Client: My target is a bacterial methylated-DNA--[protein]-cysteine S-methyltransferase, possibly just one domain. How does the starting minibinder sit on it?

Target sequence: MDFAKIVLEHVSKIPCGKVLTYKELASATGRPRAYRAVGNALHHNPRPLEVPCHRVIKSDGRVGGYIYGSKKKIGLLRQEGIKIEHGRIRNFTK

Starting design: SKEEKEALSMFYMYFLIYAEAKVDELEKAVKEGKDPRPLAREFSKAVDIFLEFAKKNPPPPIPVSEDQREDNKRFYEEARELAKKLAQ

Folding the sequences together gives this model.
């Protein structure tokens, strides 16, 4: 489980109010082109309350899906001070 | 069962990782002027087997990735076409 473990380890370090992209997480595993598999790795998160998978977004600024639904994901991000319009982080520049 | 669905989801994750790596290797072989045919034939067979398996065992729904599901399908189709082209 080295891939999924590495992904979740990096996600666990994302500070409140900050985000990473699926592509950034793939790069962190040493497999920069495997960004499609990151979503599956996040789905198998054994500790969704402790590992903040809601802080992982798409590289174009769209918030994407979440294990508890995208509406919940948007709500959590907004509580953390992130501005979101039409499912996208406002002024996203990553 | 739930255990079977989780095992299937993990299998799909690992096949995505495998397939991404093989596409990268094929593209690198072409860029470097190396013969891609042995790798392309191996990968083409693996993708064909996978796609037949996927018809009988569709990936479980994953709420995080509804639009990623369609992107994955397109990826497999493009990868299969690339492998078949390079295997000739």
């Amino acid at each position: 489980m080295d891939f999924a473990k590495i992904v979740l380890e990096h996600v666990s370090k994302i500070p409140c109010g900050k985000v990473l992209t699926y592509k950034e997480l793939a790069s962190a595993t040493g497999r920069p082109r495997a960004y499609r598999a990151v979503g599956n790795a996040l789905h198998h998160n054994p500790r969704p309350l402790e590992v903040p998978c809601h802080r992982v977004i798409k590289s174009d600024g769209r918030v994407g899906g979440y294990i508890y639904g995208s509406k919940k994901k948007i709500g959590l991000l907004r509580q953390e001070g992130i501005k979101i319009e039409h499912g996208r982080i406002r002024n996203f520049t990553k | 069962s739930k255990e079977e669905k989780e095992a299937l989801s993990m299998f799909y994750m690992y096949f995505l990782i495998y397939a991404e790596a093989k596409v990268d290797e094929l593209e690198k072989a072409v860029k470097e002027g190396k013969d891609p045919r042995p790798l392309a034939r191996e990968f083409s067979k693996a993708v064909d087997i996978f796609l037949e398996f996927a018809k009988k065992n569709p990936p479980p729904p994953i709420p995080v990735s509804e639009d990623q599901r369609e992107d994955n399908k397109r990826f497999y189709e493009e990868a299969r076409e690339l492998a078949k082209k390079l295997a000739q």

Consultant: The structures and outcomes here all come from computation, not measurement. The binder's first helix lays Met13, Leu16 and Ile17 on a target patch including Phe3, Ala4, Ala37 and Ala41. On one side, binder Glu6 and Ser9 hydrogen-bond to target His44; on the other, binder Glu20, Asp24 and Glu27 pair with target arginines. A binder loop covers target His43, and the third helix brings Asp67 to target Lys58 and Asp71 to target Arg36.

Client: Could you help me understand how Glu6Asp/Asp24Pro/Asn72Pro affects recognition of the target?

Consultant: Predicted recognition suffers, and the mutant cannot be placed reliably. Asp24 gives up its salt bridge to target Arg33, and both prolines fall in helices, which they may distort. The starting design remains the running best.

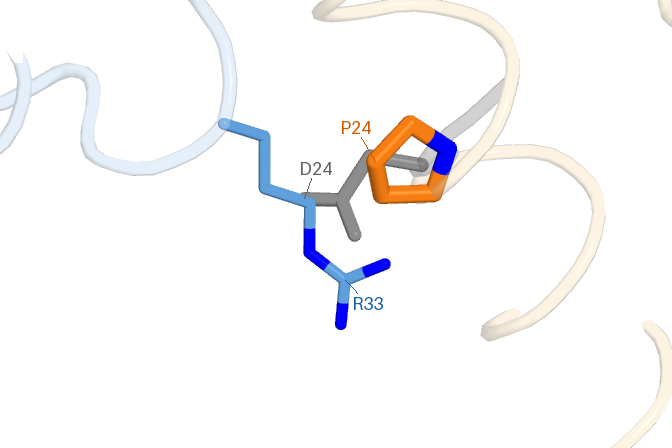
Asp24Pro overlaid on the earlier pose near target Arg33, with the old side chain gray, the new one orange and target residues blue. These views use one predicted model apiece and draw its polar contacts as dashes; only those that persist from model to model count as bonds in the text.

Client: Is binding lost with Ser9Asn/Ile17Leu/Asp24Glu?

Consultant: No, the predicted gain is large, and this becomes the running best. Asn9 gives up serine's hydrogen bond to target His44 but bonds to both the side chain and backbone of target Asn40, as an amide is well suited to do. Leu17 keeps isoleucine's contacts and adds a backbone hydrogen bond to target Arg31. Glu24 still touches target Arg33, without the salt bridge. No single mutation can take the credit.

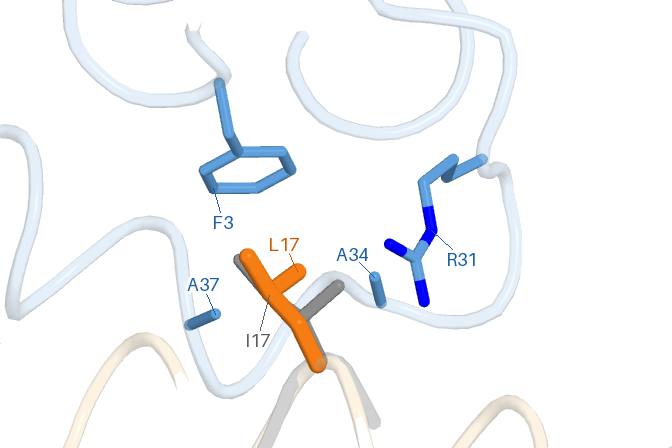
Ile17Leu beside target Phe3, Arg31, Ala34 and Ala37.

Client: Would Asn9Asp/Pro63Tyr/Asp71Glu be a step backward?

Consultant: Yes, predicted binding worsens sharply, with no dependable placement. Aspartate lacks the amide hydrogens that Asn9 can offer target Asn40, which may matter. But the mutant also alters the proline against target His43 and the acid paired with target Arg36.

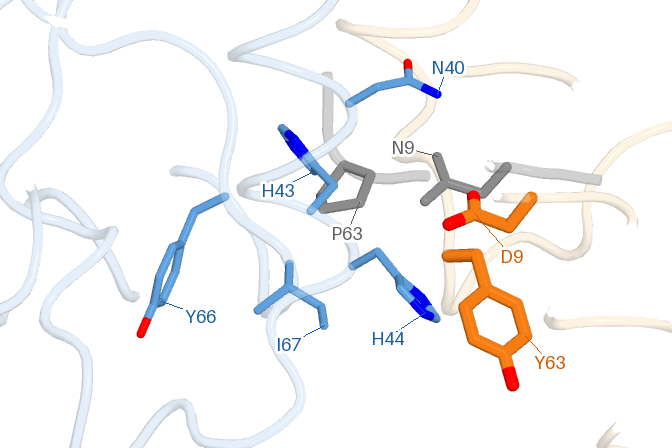
Asn9Asp and Pro63Tyr with target Asn40, His43, His44, Tyr66 and Ile67.

Client: What does Asn9Asp/Tyr12Leu/Leu17Tyr do to recognition?

Consultant: It is predicted to suffer badly, and the binder's position is uncertain. Tyr12 only grazes the target in the running best, so I suspect the loss of Asn9's amide, or a tyrosine too bulky for Leu17's place by target Phe3 and Ala37.

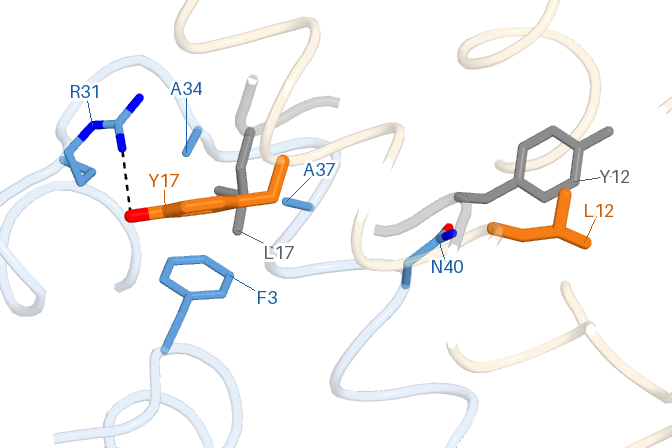
Leu17Tyr and Tyr12Leu with target Phe3, Arg31, Ala34, Ala37 and Asn40.

Client: Does Glu6Asp/Glu24His/Asp67Asn cost binding?

Consultant: Yes, predicted binding declines steeply, and no trustworthy arrangement emerges. Asp6 may be too short to reach target His44. The other mutations remove acids facing target Arg33, Lys58 and Arg62, plausibly a poor trade on so positive a surface.

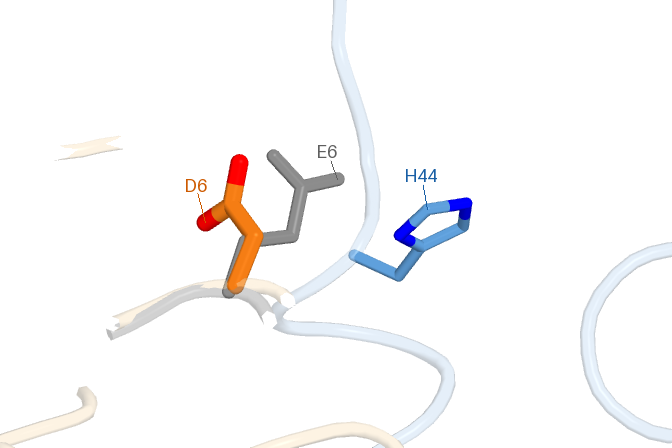
Glu6Asp overlaid on the earlier pose beside target His44.

Client: Is Glu20Asp a setback?

Consultant: No, the prediction is more like standing still. The shorter acid exchanges salt bridges to target Arg33 and Arg36 for one to target Arg31, while binder Leu17 loses its packing against that residue. Neighbouring arginines seem to offer alternative partners. The running best keeps Glu20.

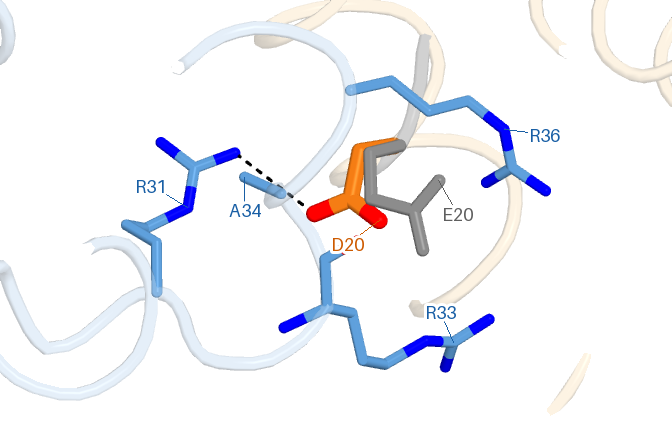
Glu20Asp among target Arg31, Arg33, Ala34 and Arg36.

Client: How is recognition affected by Glu6Tyr/Met13Gln/Leu17Arg?

Consultant: It falls off heavily in the prediction, leaving no credible docked structure. Met13 and Leu17 normally cover target Phe3 and Ala37. Polar replacements probably suit that greasy patch poorly, and Arg17 would bring positive charge near target Arg31. Glu6's bond to target His44 is at stake too.

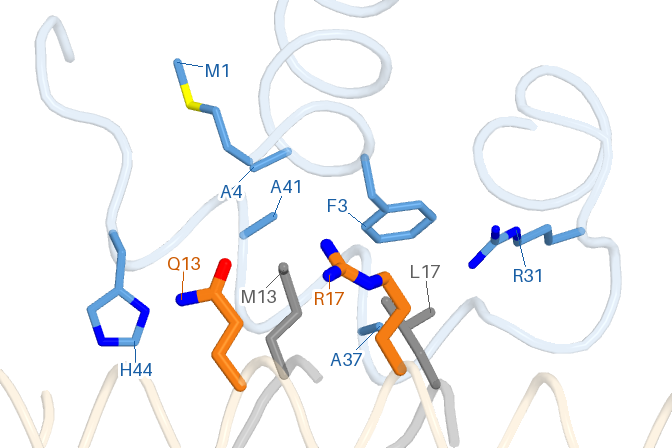
Met13Gln and Leu17Arg with target Phe3, Ala4, Arg31, Ala37 and Ala41.

Client: Is binding lost with Ala21Ile?

Consultant: Yes, the predicted decline is large. Isoleucine rests against target Arg31, which alanine hardly reaches, but farther along the helix Glu6 loses target His44 and Asn9 loses a backbone hydrogen bond to target Asn40. The extra bulk may shift the whole helix.

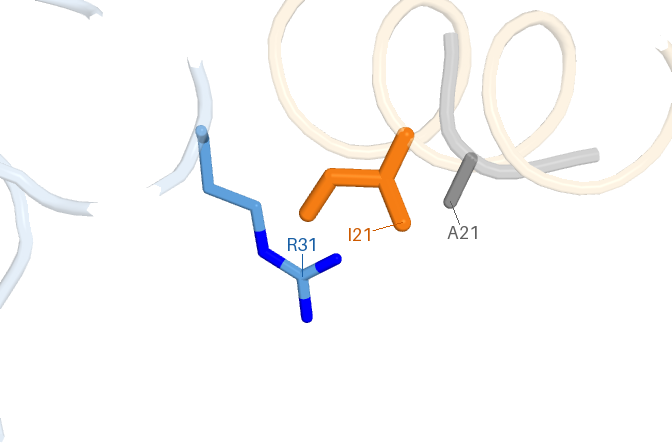
Ala21Ile beside target Arg31.

Client: Would Glu6Asp/Asn9Tyr/Asp71Gly move the binder backward?

Consultant: Yes, a long way in the prediction, and its placement is unresolved. Tyrosine cannot reproduce Asn9's amide bonds to target Asn40, and glycine removes the salt bridge to target Arg36 while possibly loosening its helix. Glu6Asp again appears in an unplaced mutant, though never alone.

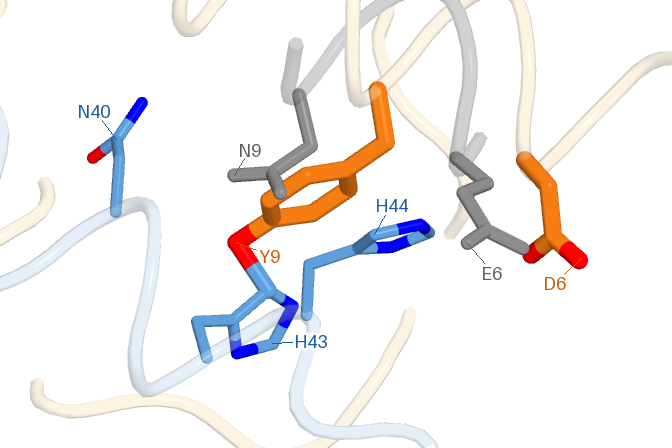
Asn9Tyr and Glu6Asp with target Asn40, His43 and His44.

Client: Can you explain the effect of Ala21Asp on recognition?

Consultant: Predicted recognition improves, making this the running best. Aspartate turns a glancing contact with target Arg31 into a salt bridge, and binder Ile62 gains contact with target Gly39 and Asn40. Set beside isoleucine, this suggests that the position rewards complementary charge over greasy bulk.

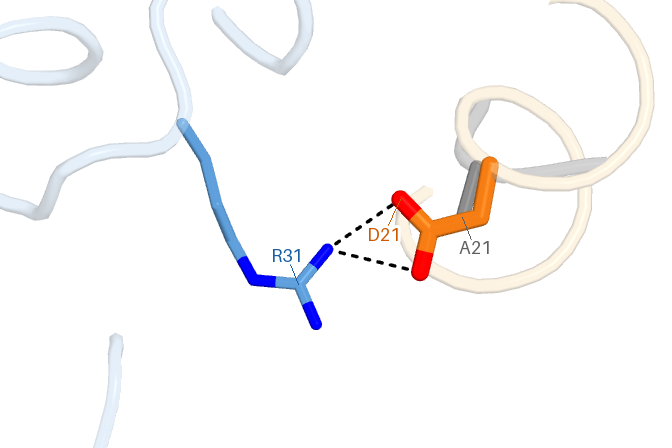
Ala21Asp beside target Arg31.

Client: Do we lose binding with Tyr12Glu/Glu24Gln/Phe75Leu?

Consultant: Yes, predicted binding drops greatly. Glu12 gains a hydrogen bond to target Asn40, while Gln24 and Leu75 still touch target Arg33 and Arg36, respectively. Several binder loop contacts disappear, and losing two aromatic rings might unsettle the fold, but the contacts give no clear explanation.

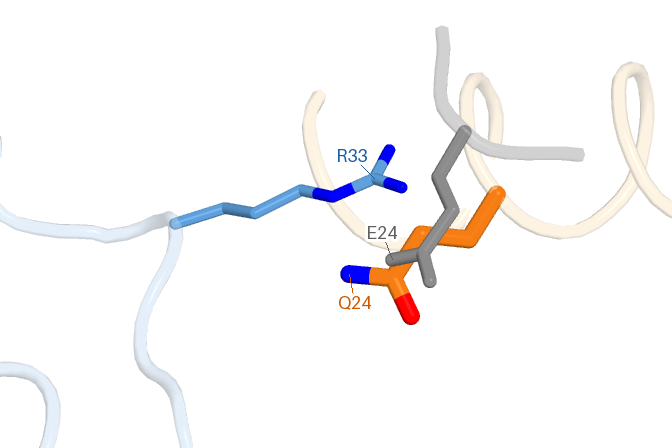
Glu24Gln beside target Arg33.

Client: Would Val64His be a step backward?

Consultant: Yes, predicted binding worsens. Valine only skims the target in the running best, whereas histidine hydrogen-bonds to target Tyr22 and Gly65 and nestles against target Leu42, Cys53 and Tyr66. However, binder Ile62, Ser65 and Gln68 each lose contact. Fitting the ring in may displace its neighbours.

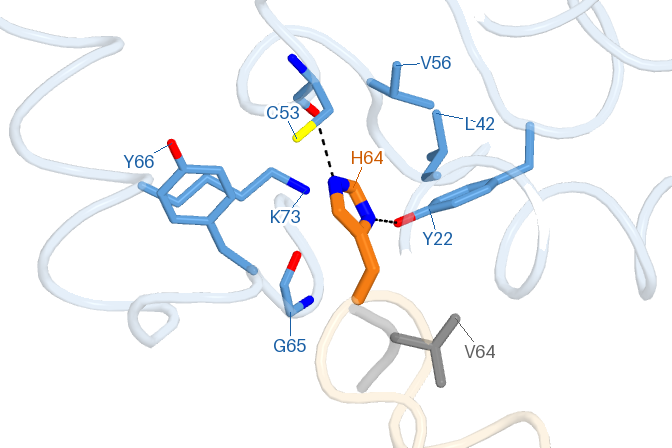
Val64His with target Tyr22, Leu42, Cys53, Gly65 and Tyr66.

Client: What happens to recognition with Glu6Arg?

Consultant: It suffers in the prediction. Arginine keeps glutamate's contacts with target His44 and adds a bond to its backbone, while binder Ile62 loses target Gly39. Those small changes do not readily explain the decline.

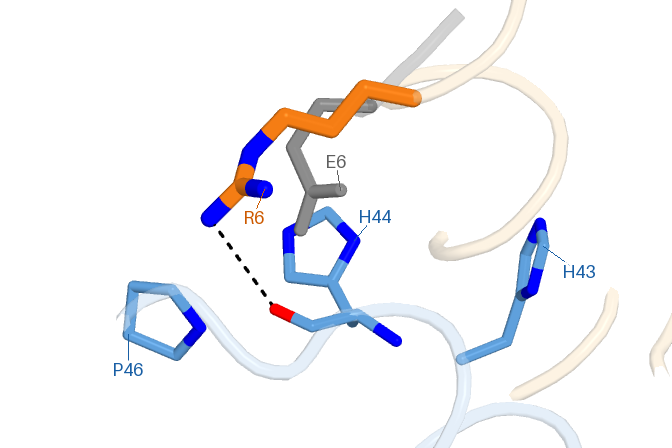
Glu6Arg with target His43, His44 and Pro46.

Client: Is binding lost with Glu24Asp/Ile62Val/Gln68Met?

Consultant: Yes, it is predicted to weaken greatly, although Asp24 forms a salt bridge with target Arg33. The smaller Val62 keeps target His43 but loses target Gly39 and Asn40, and Met68 trades target Lys58 for Arg36. Binder Asn9 also slips off target His43, so looser packing there may contribute.

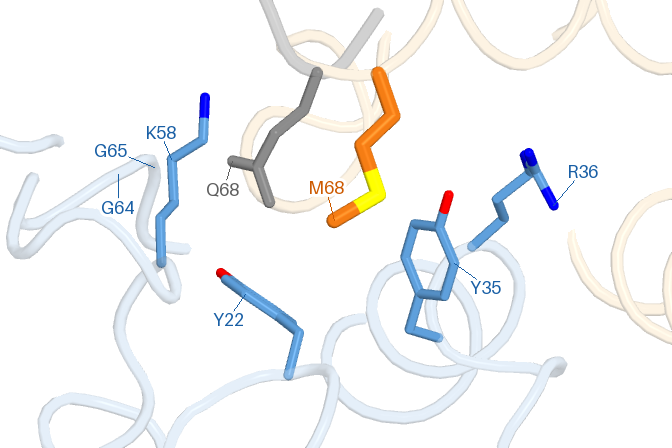
Gln68Met with target Tyr22, Tyr35, Arg36, Lys58, Gly64 and Gly65.

Client: Would Glu6Arg/Glu20Gln/Pro63Ser set the binder back?

Consultant: No, it is a predicted step forward and becomes the running best. Arg6 still hydrogen-bonds to target His44. Gln20 gives up the salt bridge to target Arg36 and lies against target Arg33 and Ala34. Ser63 keeps only target His43 among proline's partners, while binder Ile62 reaches target Ile67 and binder Gln68 bonds to the backbone of target Gly65. Since Glu6Arg alone fares worse, the gain presumably comes from the other mutations or the combination.

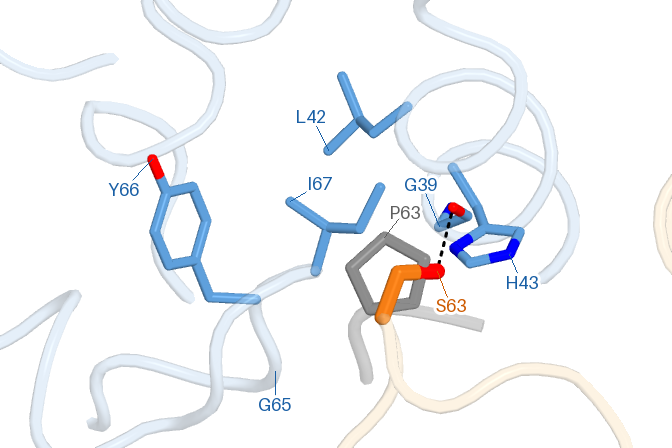
Pro63Ser with target Gly39, Leu42, His43, Gly65, Tyr66 and Ile67.

Client: Could you take me through the effect of Asn9Gln/Met13Tyr/Leu16Asp on recognition?

Consultant: Predicted recognition suffers severely, with no reliable binding position. Glutamine may overreach Asn9's partner, target Asn40. Tyrosine may not fit where flexible Met13 lies over target Ala4, Ala37 and Ala41, and Asp16 puts a charge where leucine covers target Ala37.

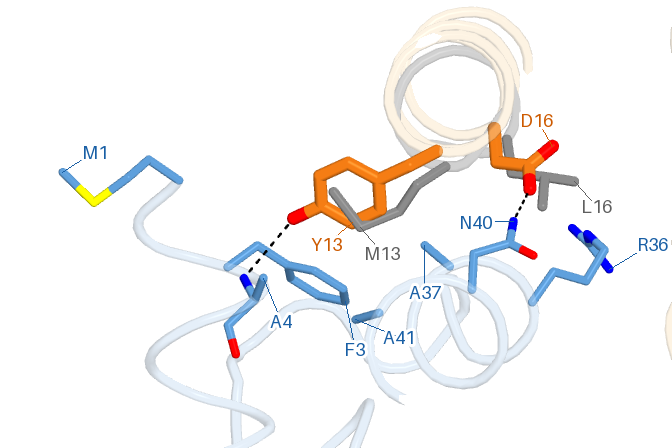
Met13Tyr and Leu16Asp with target Phe3, Ala4, Arg36, Ala37, Asn40 and Ala41.

Client: Does binding decline with Met13Val/Ile62Val/Asp71Glu?

Consultant: Yes, by a wide margin in the prediction. Val13 retains only target Asn40 from methionine's broad footprint, Val62 leaves target His43, and Glu71 touches target Arg36 without a salt bridge. Binder Asn9 also swaps its bonds to target Asn40 for target His44, suggesting that the helix shifts.

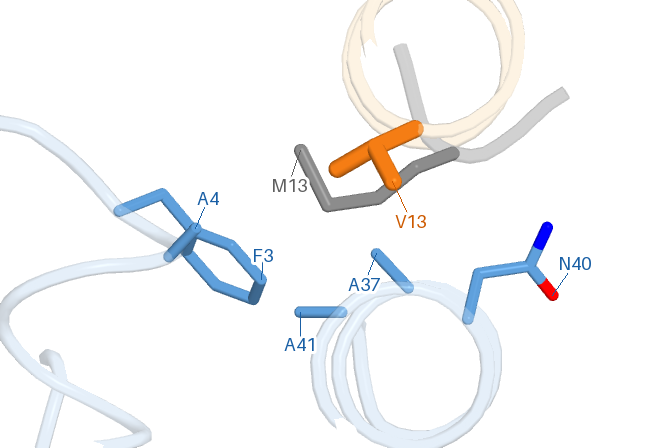
Met13Val with target Phe3, Ala4, Ala37, Asn40 and Ala41.

Client: Would Met10Phe/Gln20Arg/Ile62Val be a step backward?

Consultant: Yes, a large predicted one, and the mutant has no convincing placement. Arg20 may be repelled by target Arg33, Phe10 may crowd methionine's spot on target His44, and Val62 again shortens a loop side chain that contacts the target.

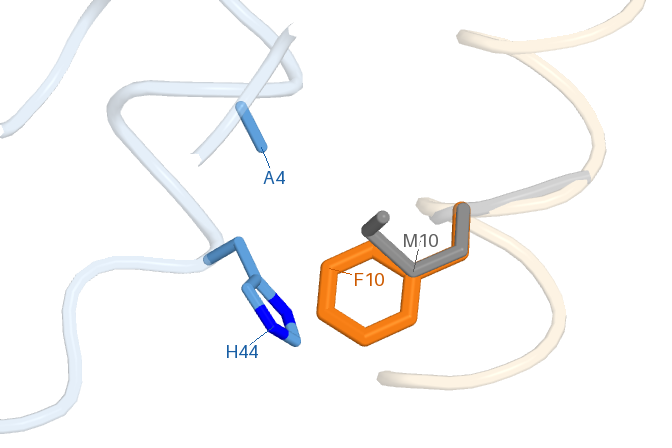
Met10Phe overlaid on the earlier pose near target Ala4 and His44.

Client: Which design comes out best overall?

Consultant: The one combining Ser9Asn/Ile17Leu/Asp24Glu, Ala21Asp and Glu6Arg/Glu20Gln/Pro63Ser. Its interface is modelled with confidence, and its predicted binding is far better than the starting design's.

Final design: SKEEKRALNMFYMYFLLYAQDKVEELEKAVKEGKDPRPLAREFSKAVDIFLEFAKKNPPPPISVSEDQREDNKRFYEEARELAKKLAQ

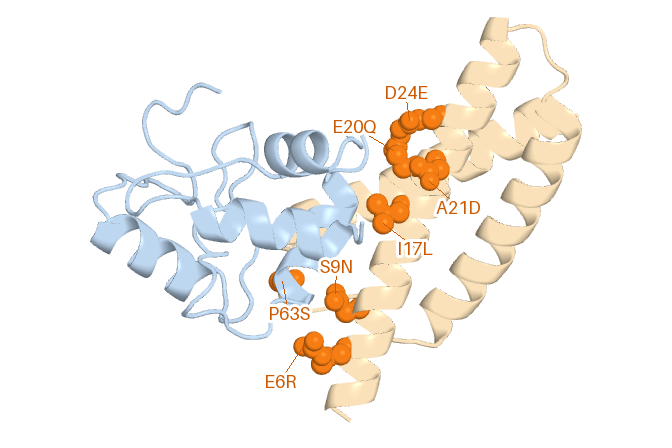
The whole final complex, with the target pale blue, the binder pale orange and side chains that differ from the start as orange spheres.

Client: So what does this target want from a binder?

Consultant: The predictions favor flexible or moderately sized hydrophobic side chains, Met13, Leu16 and Leu17, over the target patch around Phe3 and Ala37. Beside them, they favor Asn9's short amide against target Asn40, and in the loop, Ile62 against target His43. Mutants replacing any of these fare much worse, though always with other mutations present.

Around that core they favor acids facing the target's positive residues: Asp21 for Arg31, Glu24 and Glu27 for Arg33, Asp67 for Lys58 and Arg62, and Asp71 for Arg36. Asp21 has the cleanest evidence, since it helps on its own. Binder position 20 is more forgiving, accepting either acid or, in combination, glutamine.

The predictions argue against greasy bulk at binder position 21 and histidine at 64, even though both add local contacts. More tentatively, they disfavor helix prolines, polar or aromatic replacements in the hydrophobic core, and positive charges facing the target's arginines.